Researcher: The target is a TIGR03067 domain-containing protein from Singulisphaera acidiphila: MRRYVVAILMACASLSADAPKEGASDADKAKIQGGWFTSSSQIDGGSVEVYLTEPDLIFENNELVLYGMRLGRYTLNASKTPKTMDWIIDRGYGKGTTAGIYTIKDDVLTICLAGAPGLPRPDSFTSKKGSKRQLFVYKRKL

The starting nanobody, numbered sequentially, is: DVQLVESGGGLVQPGGSLRLSCAASESIERIYFLAWYRQGPGEQRELVAVIIRGFGTYYADSVKGRFTISRDNAKNMVYLLMSNLRPEDTAVYYCNRRYGGPWGQGTQVTVSS

In silico complex, binder last:
């Protein structure tokens, strides 16, 4: 009775502390680690076809691996609305920082990227014709 | 299902050039991922060049500056233009739109004097 109440109150009090901004981003970073399969994709308002037998997107610590290529790194900020993610590509035609937004719920990761480096960060999870946005829904399994 | 057939391989001397072709049975316009892979004798298959819509083209470090991937949507063709070929480029080359396989027959490139 007294032991149970004291244990519950101490646990509840310690859990009620506000998480720092970095802690929320670190929590989401931990959630996205590993491999993801594209489940649906749109670019500039048009559906694109993706065929996979392996995860096409892999997050390894701060590194971004796409289609088996280590293209650079990513950052995210879970304190923004929508939450933001940048893809910092260090090679190829897409070299540069592509601004994006993300949401993660259960085993579904949704990412909306600007069409190229230097273009405005998306403000919603949409990819209409003329926007040049890239909208992807990822899942842990096919 | 879109069928891809590789062609254009052959025997070439070091420093030479060759263009590989990949003919698709249907439209490739909406395909997000198109790539060339290769597998040398006793080696694992490796990515050579890729086109990813929205991100453009990417190359393995071993071929950067020497190889060029391209696509012709009107002809449903994917190409790999190879220049300044080296003996280590000897491999079976595969065109693929499915990340992870399965794989076609490929086309043999042999670089030898």
């Amino acid at each position: 009775m007294r032991r149970y109440v004291v244990a519950i109150l101490m646990a509840c009090a310690s859990l009620s502390a506000d998480a720092p901004k970095e802690g929320a981003s670190d929590a989401d970073k931990a959630k996205i680690q590993g491999g993801w399969f594209t489940s649906s994709s749109q670019i500039d308002g048009g559906s694109v076809e993706v065929y996979l037998t392996e995860p096409d997107l892999i997050f390894e610590n701060n590194e971004l691996v796409l289609y088996g290529m280590r293209l650079g790194r990513y950052t995210l900020n879970a304190s923004k609305t929508p939450k933001t993610m940048d893809w910092i590509i260090d090679r190829g035609y897409g070299k540069g920082t592509t601004a994006g937004i993300y949401t993660i719920k259960d085993d579904v990761l949704t990412i909306c990227l600007a069409g190229a480096p230097g273009l405005p960060r998306p403000d919603s999870f949409t990819s209409k014709k003329g926007s040049k946005r890239q909208l992807f829904v990822y899942k842990r399994k096919l | 299902d879109v069928q891809l057939v590789e062609s254009g391989g052959g025997l070439v001397q070091p420093g030479g050039s060759l263009r590989l072709s990949c003919a698709a049975s249907e439209s490739i316009e909406r395909i997000y991922f198109l790539a060339w892979y290769r597998q040398g004798p006793g080696e694992q298959r490796e990515l050579v060049a890729v086109i990813i819509r929205g991100f453009g083209t990417y190359y393995a470090d071993s071929v950067k500056g020497r190889f060029t991937i391209s696509r012709d949507n009107a002809k449903n063709m994917v190409y790999l233009l190879m220049s300044n070929l080296r003996p280590e480029d000897t491999a079976v080359y595969y065109c693929n739109r499915r990340y992870g396989g399965p794989w076609g027959q490929g086309t043999q490139v042999t670089v030898s004097s």

Where does it sit?

Modeller: Across target strands bearing hydrophobic residues such as L66, M69, L71 and F136, and the loops at S47–P55, Y67–G68 and R91–G94. Every structure and every gain or loss described here is computed, not measured. Each trial is compared with the template, the best design so far.

Researcher: In CDR1, Y32 rests against target I43, V48, V50, Y67 and F136, and its backbone hydrogen-bonds to that of target E49. Is Y32M affinity-enhancing, affinity-reducing or neutral?

Modeller: Affinity-enhancing, as predicted, so it becomes the template. Methionine keeps target V48, V50, F136 and the backbone bond, while binder T57 gains a backbone bond with target Y93. A flexible chain may fit this hydrophobic patch more easily than a ring.

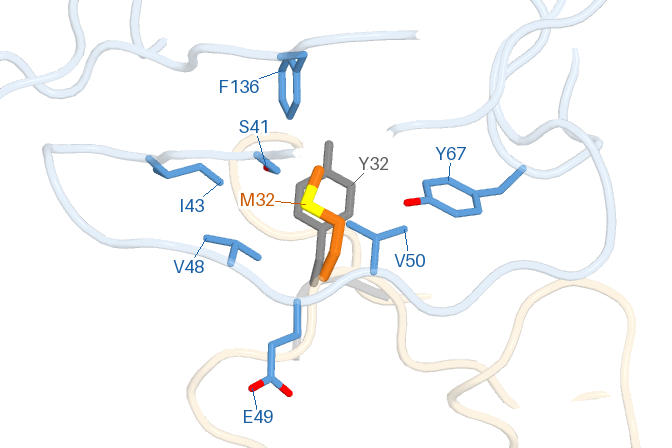
Y32M near target V48, V50 and F136, with the old side chain gray, the new one orange and target residues blue. Throughout, dashed lines are the polar contacts of just the one model drawn; the description keeps to bonds found in a majority of the models.

Researcher: R30, also in CDR1, hydrogen-bonds to the backbone of target S47 and pairs backbones with target E49. Does R30G show enhanced affinity?

Modeller: No, predicted affinity is diminished. The pairing survives, but the S47 bond goes, and glycine may also loosen the loop.

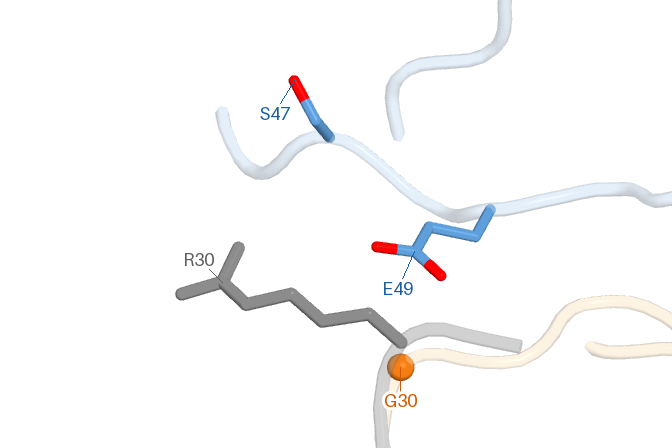
R30G beside target S47 and E49.

Researcher: In CDR2, Y58 lies against target M69, L71, R91 and G92. Does Y58L hurt or help?

Modeller: It hurts modelled binding. Leucine loses target G92, and binder T57 loses its bond to target Y93. The shorter side chain probably spans this surface less well.

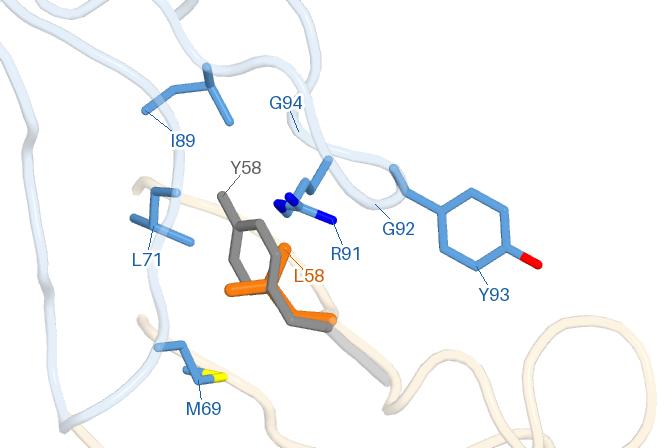
Y58L among target M69, L71, R91 and G92.

Researcher: G101 in CDR3 only grazes target T53. Is the binder improved by G101D?

Modeller: It appears not; predicted binding worsens sharply. Aspartate finds no stable partner. Binder R98 gains a salt bridge to target D56, but M32 loses its hold on target E49 and V50. Replacing glycine may reshape CDR3 and shift the binder.

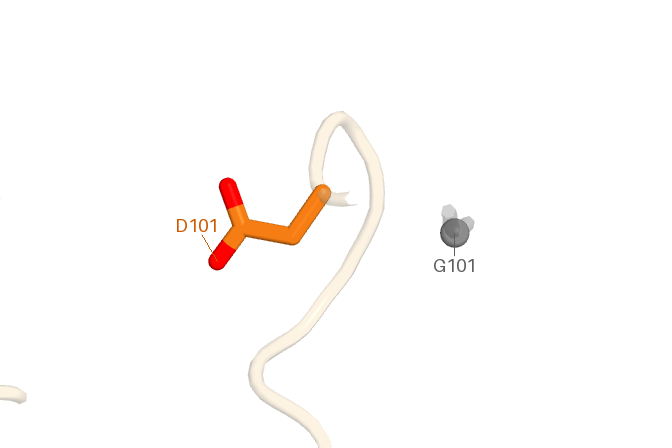
G101D, with the old binder laid onto the new pose and no target residue close enough to draw.

Researcher: R30 bonds to target S47 and E49, and M32 contacts target V48, E49, V50 and F136. In CDR2, F55 nestles against target L66, W87, L113, Q134 and F136, pairing backbones with target G94. How should R30G+M32R+F55L rank?

Modeller: Above the template in predicted binding, so all three carry forward. G30 keeps only the E49 bond, and R32 retains methionine's contacts, probably through its long aliphatic stem. L55 keeps only the G94 bond, while binder G54 gains a hydrogen bond to target Q134. No single mutation can take the credit, and R30G alone was unfavorable.

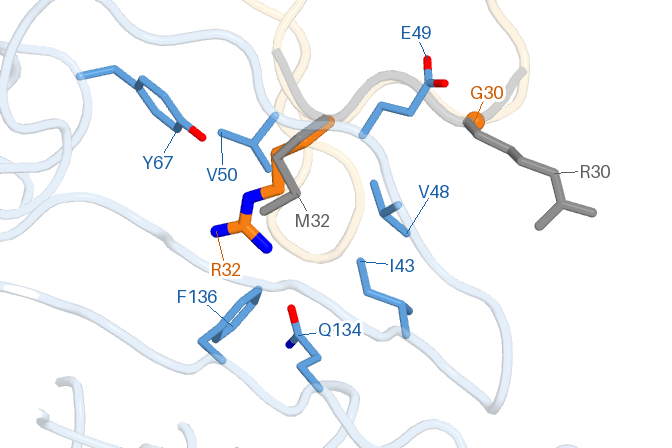
M32R and R30G near target V48, E49, V50 and F136.

Researcher: Y99 in CDR3 pairs backbones with target Y51 and T53, hydrogen-bonds to the backbone of target G68, and touches target L52, E54, P55, D56 and Y67. How would Y99R change the interaction?

Modeller: It would weaken it greatly, by prediction. Arginine forms a salt bridge with target E54 and still touches Y67, but those hydrogen bonds vanish. One charge pair apparently cannot replace a well-seated tyrosine.

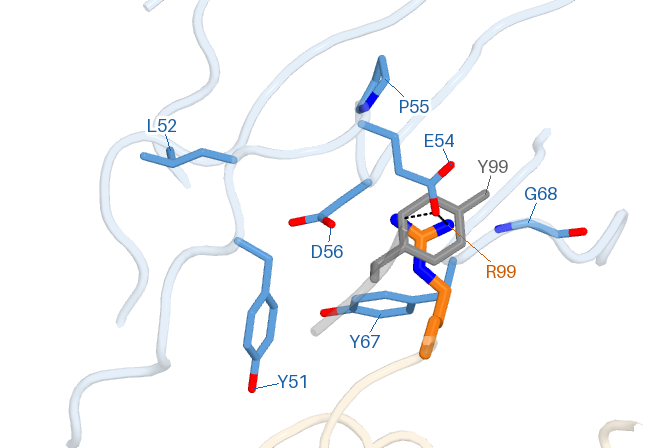
Y99R near target Y51, E54, Y67 and G68.

Researcher: L55 pairs backbones with target G94. How do you classify L55D?

Modeller: Strongly affinity-reducing in the prediction. No reliable pose emerges, so contacts cannot explain it. A carboxylate may be costly beside hydrophobic target L66 and W87.

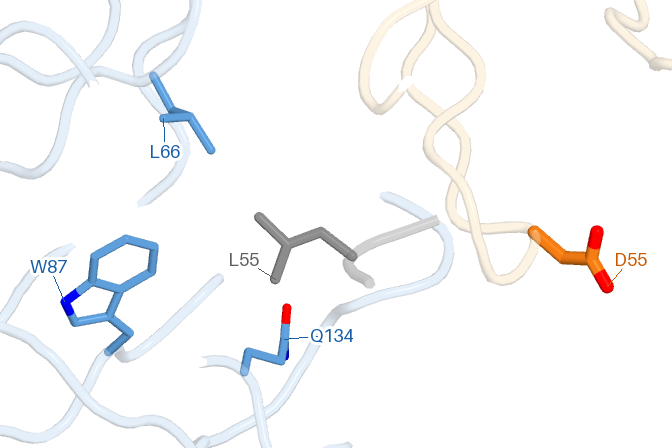
L55D laid onto the earlier design's pose, near target L66, W87 and Q134.

Researcher: The backbone of G100, in CDR3, hydrogen-bonds to target T53. Does G100R enhance affinity?

Modeller: No, computed affinity is much diminished. Arginine trades that bond for a salt bridge with target E54, while binder R32 and R53 lose contacts along target V48–V50. A side chain here seems to displace the binder.

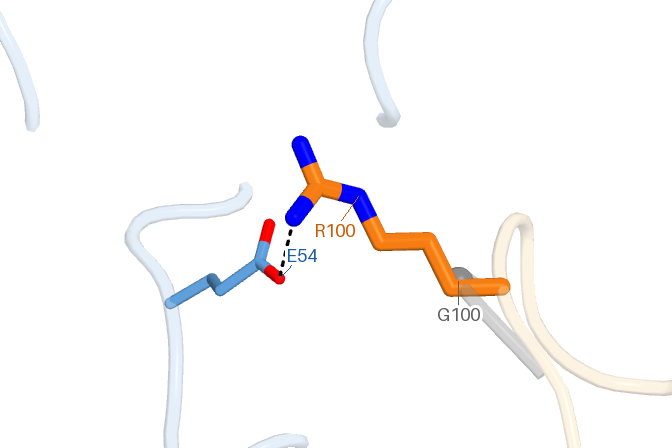
G100R near target E54, with the old binder laid onto the new pose.

Researcher: F33 in CDR1 leans on target Y67. Does F33L hurt or help?

Modeller: It hurts predicted binding badly. Leucine still touches Y67 and gains a backbone hydrogen bond to target Y51, yet the same V48–V50 contacts are lost. The aromatic ring may help position CDR1.

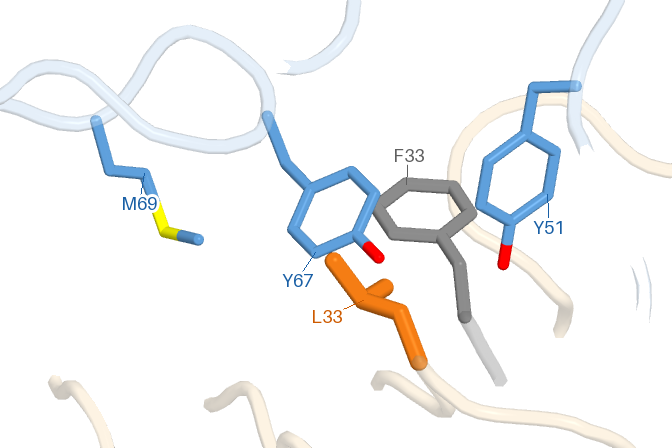
F33L beside target Y51, Y67 and M69.

Researcher: Returning to G100 and its bond to target T53, is the binder improved by G100N?

Modeller: It appears not; modelled binding worsens greatly. Asparagine hydrogen-bonds to target E54, but the T53 bond and those V48–V50 contacts go again. Since a smaller, neutral residue also does this, the loop probably needs glycine's compactness or backbone freedom.

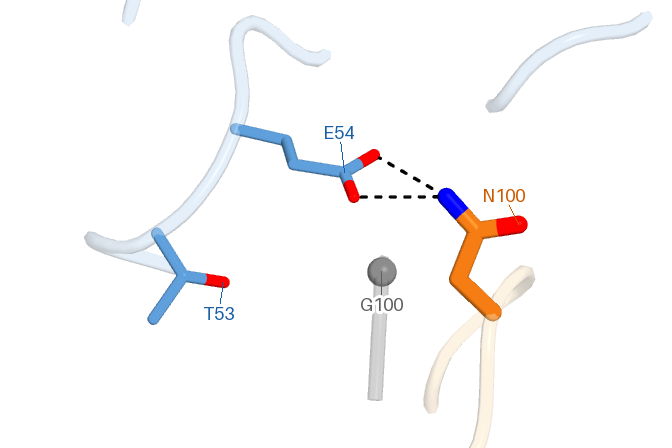
G100N near target T53 and E54.

Researcher: Y58 still covers target M69, L71, R91 and G92. How should Y58M rank?

Modeller: Far below the template in predicted binding. Methionine keeps M69 and L71 but loses R91 and G92. As with leucine, hydrophobicity alone seems insufficient without tyrosine's broad ring.

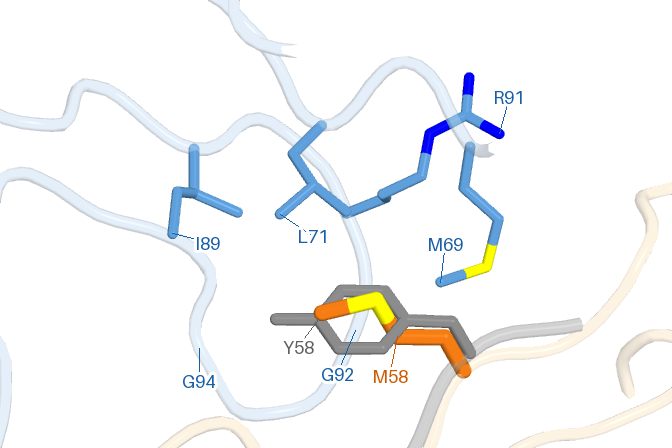
Y58M among target M69, L71, R91 and G92.

Researcher: G30 pairs backbones with target E49. How would G30N change the interaction?

Modeller: It would strengthen it, by prediction, making this the template. Asparagine keeps the same bond and adds none, so contacts do not explain the gain. Both arginine and asparagine outrank glycine here, perhaps because they restrain the loop.

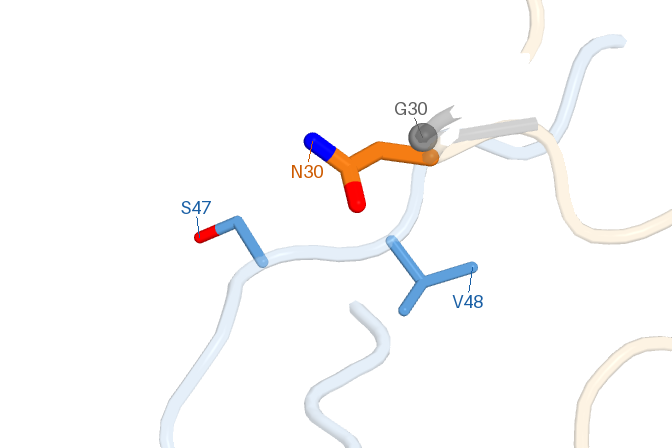
G30N near target S47 and V48.

Researcher: R53 in CDR2 rests on target I43 and V48. How do you classify R53W?

Modeller: Affinity-reducing, as computed. Tryptophan touches the same residues, leaving the cause unclear. Its rigid bulk may fit less comfortably.

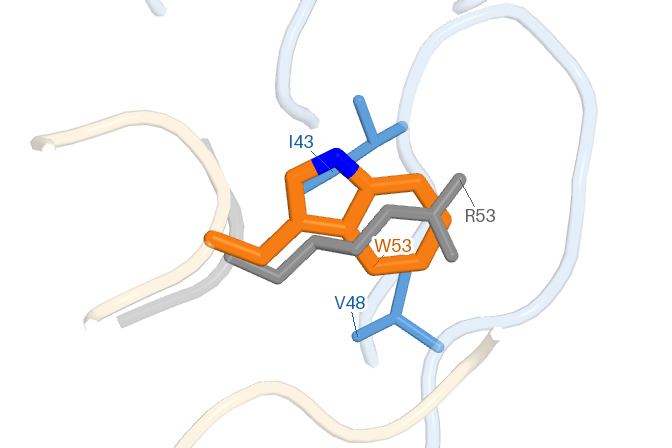
R53W beside target I43 and V48.

Researcher: The backbones of N30, L55 and G100 bond to target E49, G94 and T53, respectively. Does N30G+L55V+G100K enhance affinity?

Modeller: No, predicted affinity falls steeply. G30 keeps its bond, V55 merely brushes target L66, L71, I89 and G94, and K100 swaps the T53 bond for a salt bridge with target E54. This resembles the other G100 substitutions, but it also undoes G30N, and valine's share is unknown.

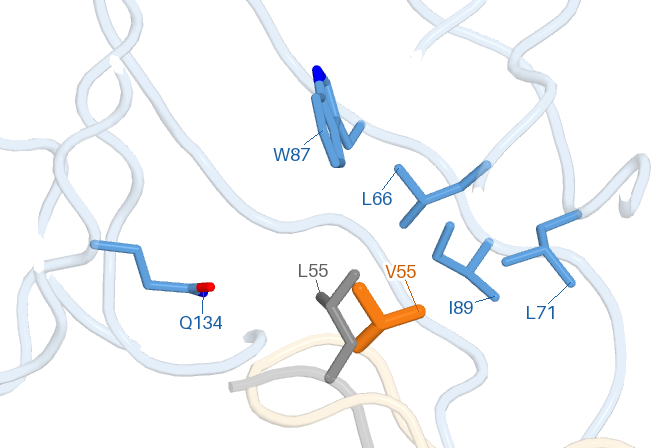
L55V near target L66, L71, W87 and I89.

Researcher: R32 contacts target V48, E49, V50, Y67 and F136, R53 rests on target I43 and V48, and G101 skims target T53. Does R32I+R53E+G101H hurt or help?

Modeller: It hurts severely in the prediction, leaving no dependable pose. Glutamate may suit the hydrophobic patch poorly, or histidine may disturb CDR3, but the three effects cannot be separated.

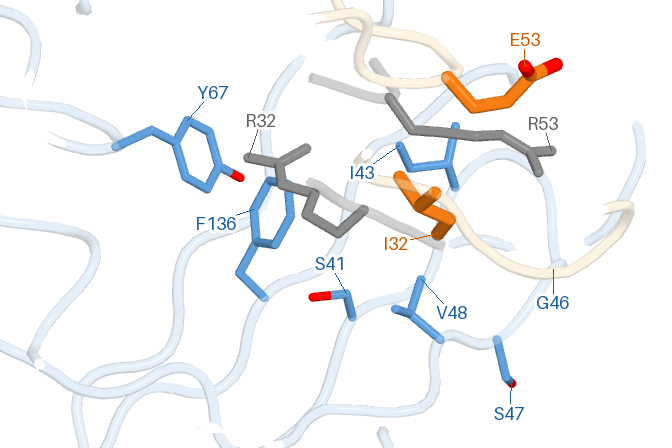
R32I and R53E near target I43, V48, Y67 and F136.

Researcher: Which design is best overall?

Modeller: The one carrying R30N+Y32R+F55L, which ranks far above the start in predicted binding and has a confidently modelled interface: DVQLVESGGGLVQPGGSLRLSCAASESIENIRFLAWYRQGPGEQRELVAVIIRGLGTYYADSVKGRFTISRDNAKNMVYLLMSNLRPEDTAVYYCNRRYGGPWGQGTQVTVSS

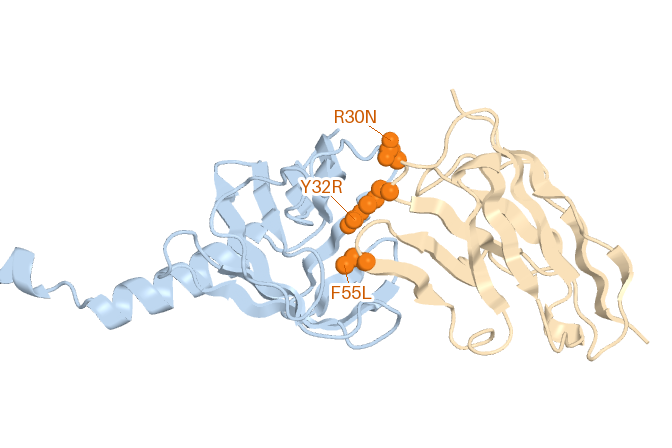
The final complex, with the target pale blue, the binder pale orange and side chains that differ from the start as orange spheres.

Researcher: What does this target want from a binder?

Modeller: The predictions favor backbone hydrogen bonds to target E49, Y51, T53, Y93 and G94, supported by well-fitted side chains. In CDR3, they favor Y99 against the target's L52–D56 loop, followed by glycines at 100 and 101. In CDR2, they favor tyrosine at 58 over target M69, L71 and R91, arginine over tryptophan at 53, and a hydrophobic residue such as leucine at 55. In CDR1, they favor asparagine over glycine at 30, phenylalanine at 33, and a long, flexible side chain at 32 across target V48, V50 and F136.

They argue against aspartate at 55 or 101, against replacing the aromatics at 33, 58 and 99, and against salt bridges to target E54 that come at the expense of backbone bonds.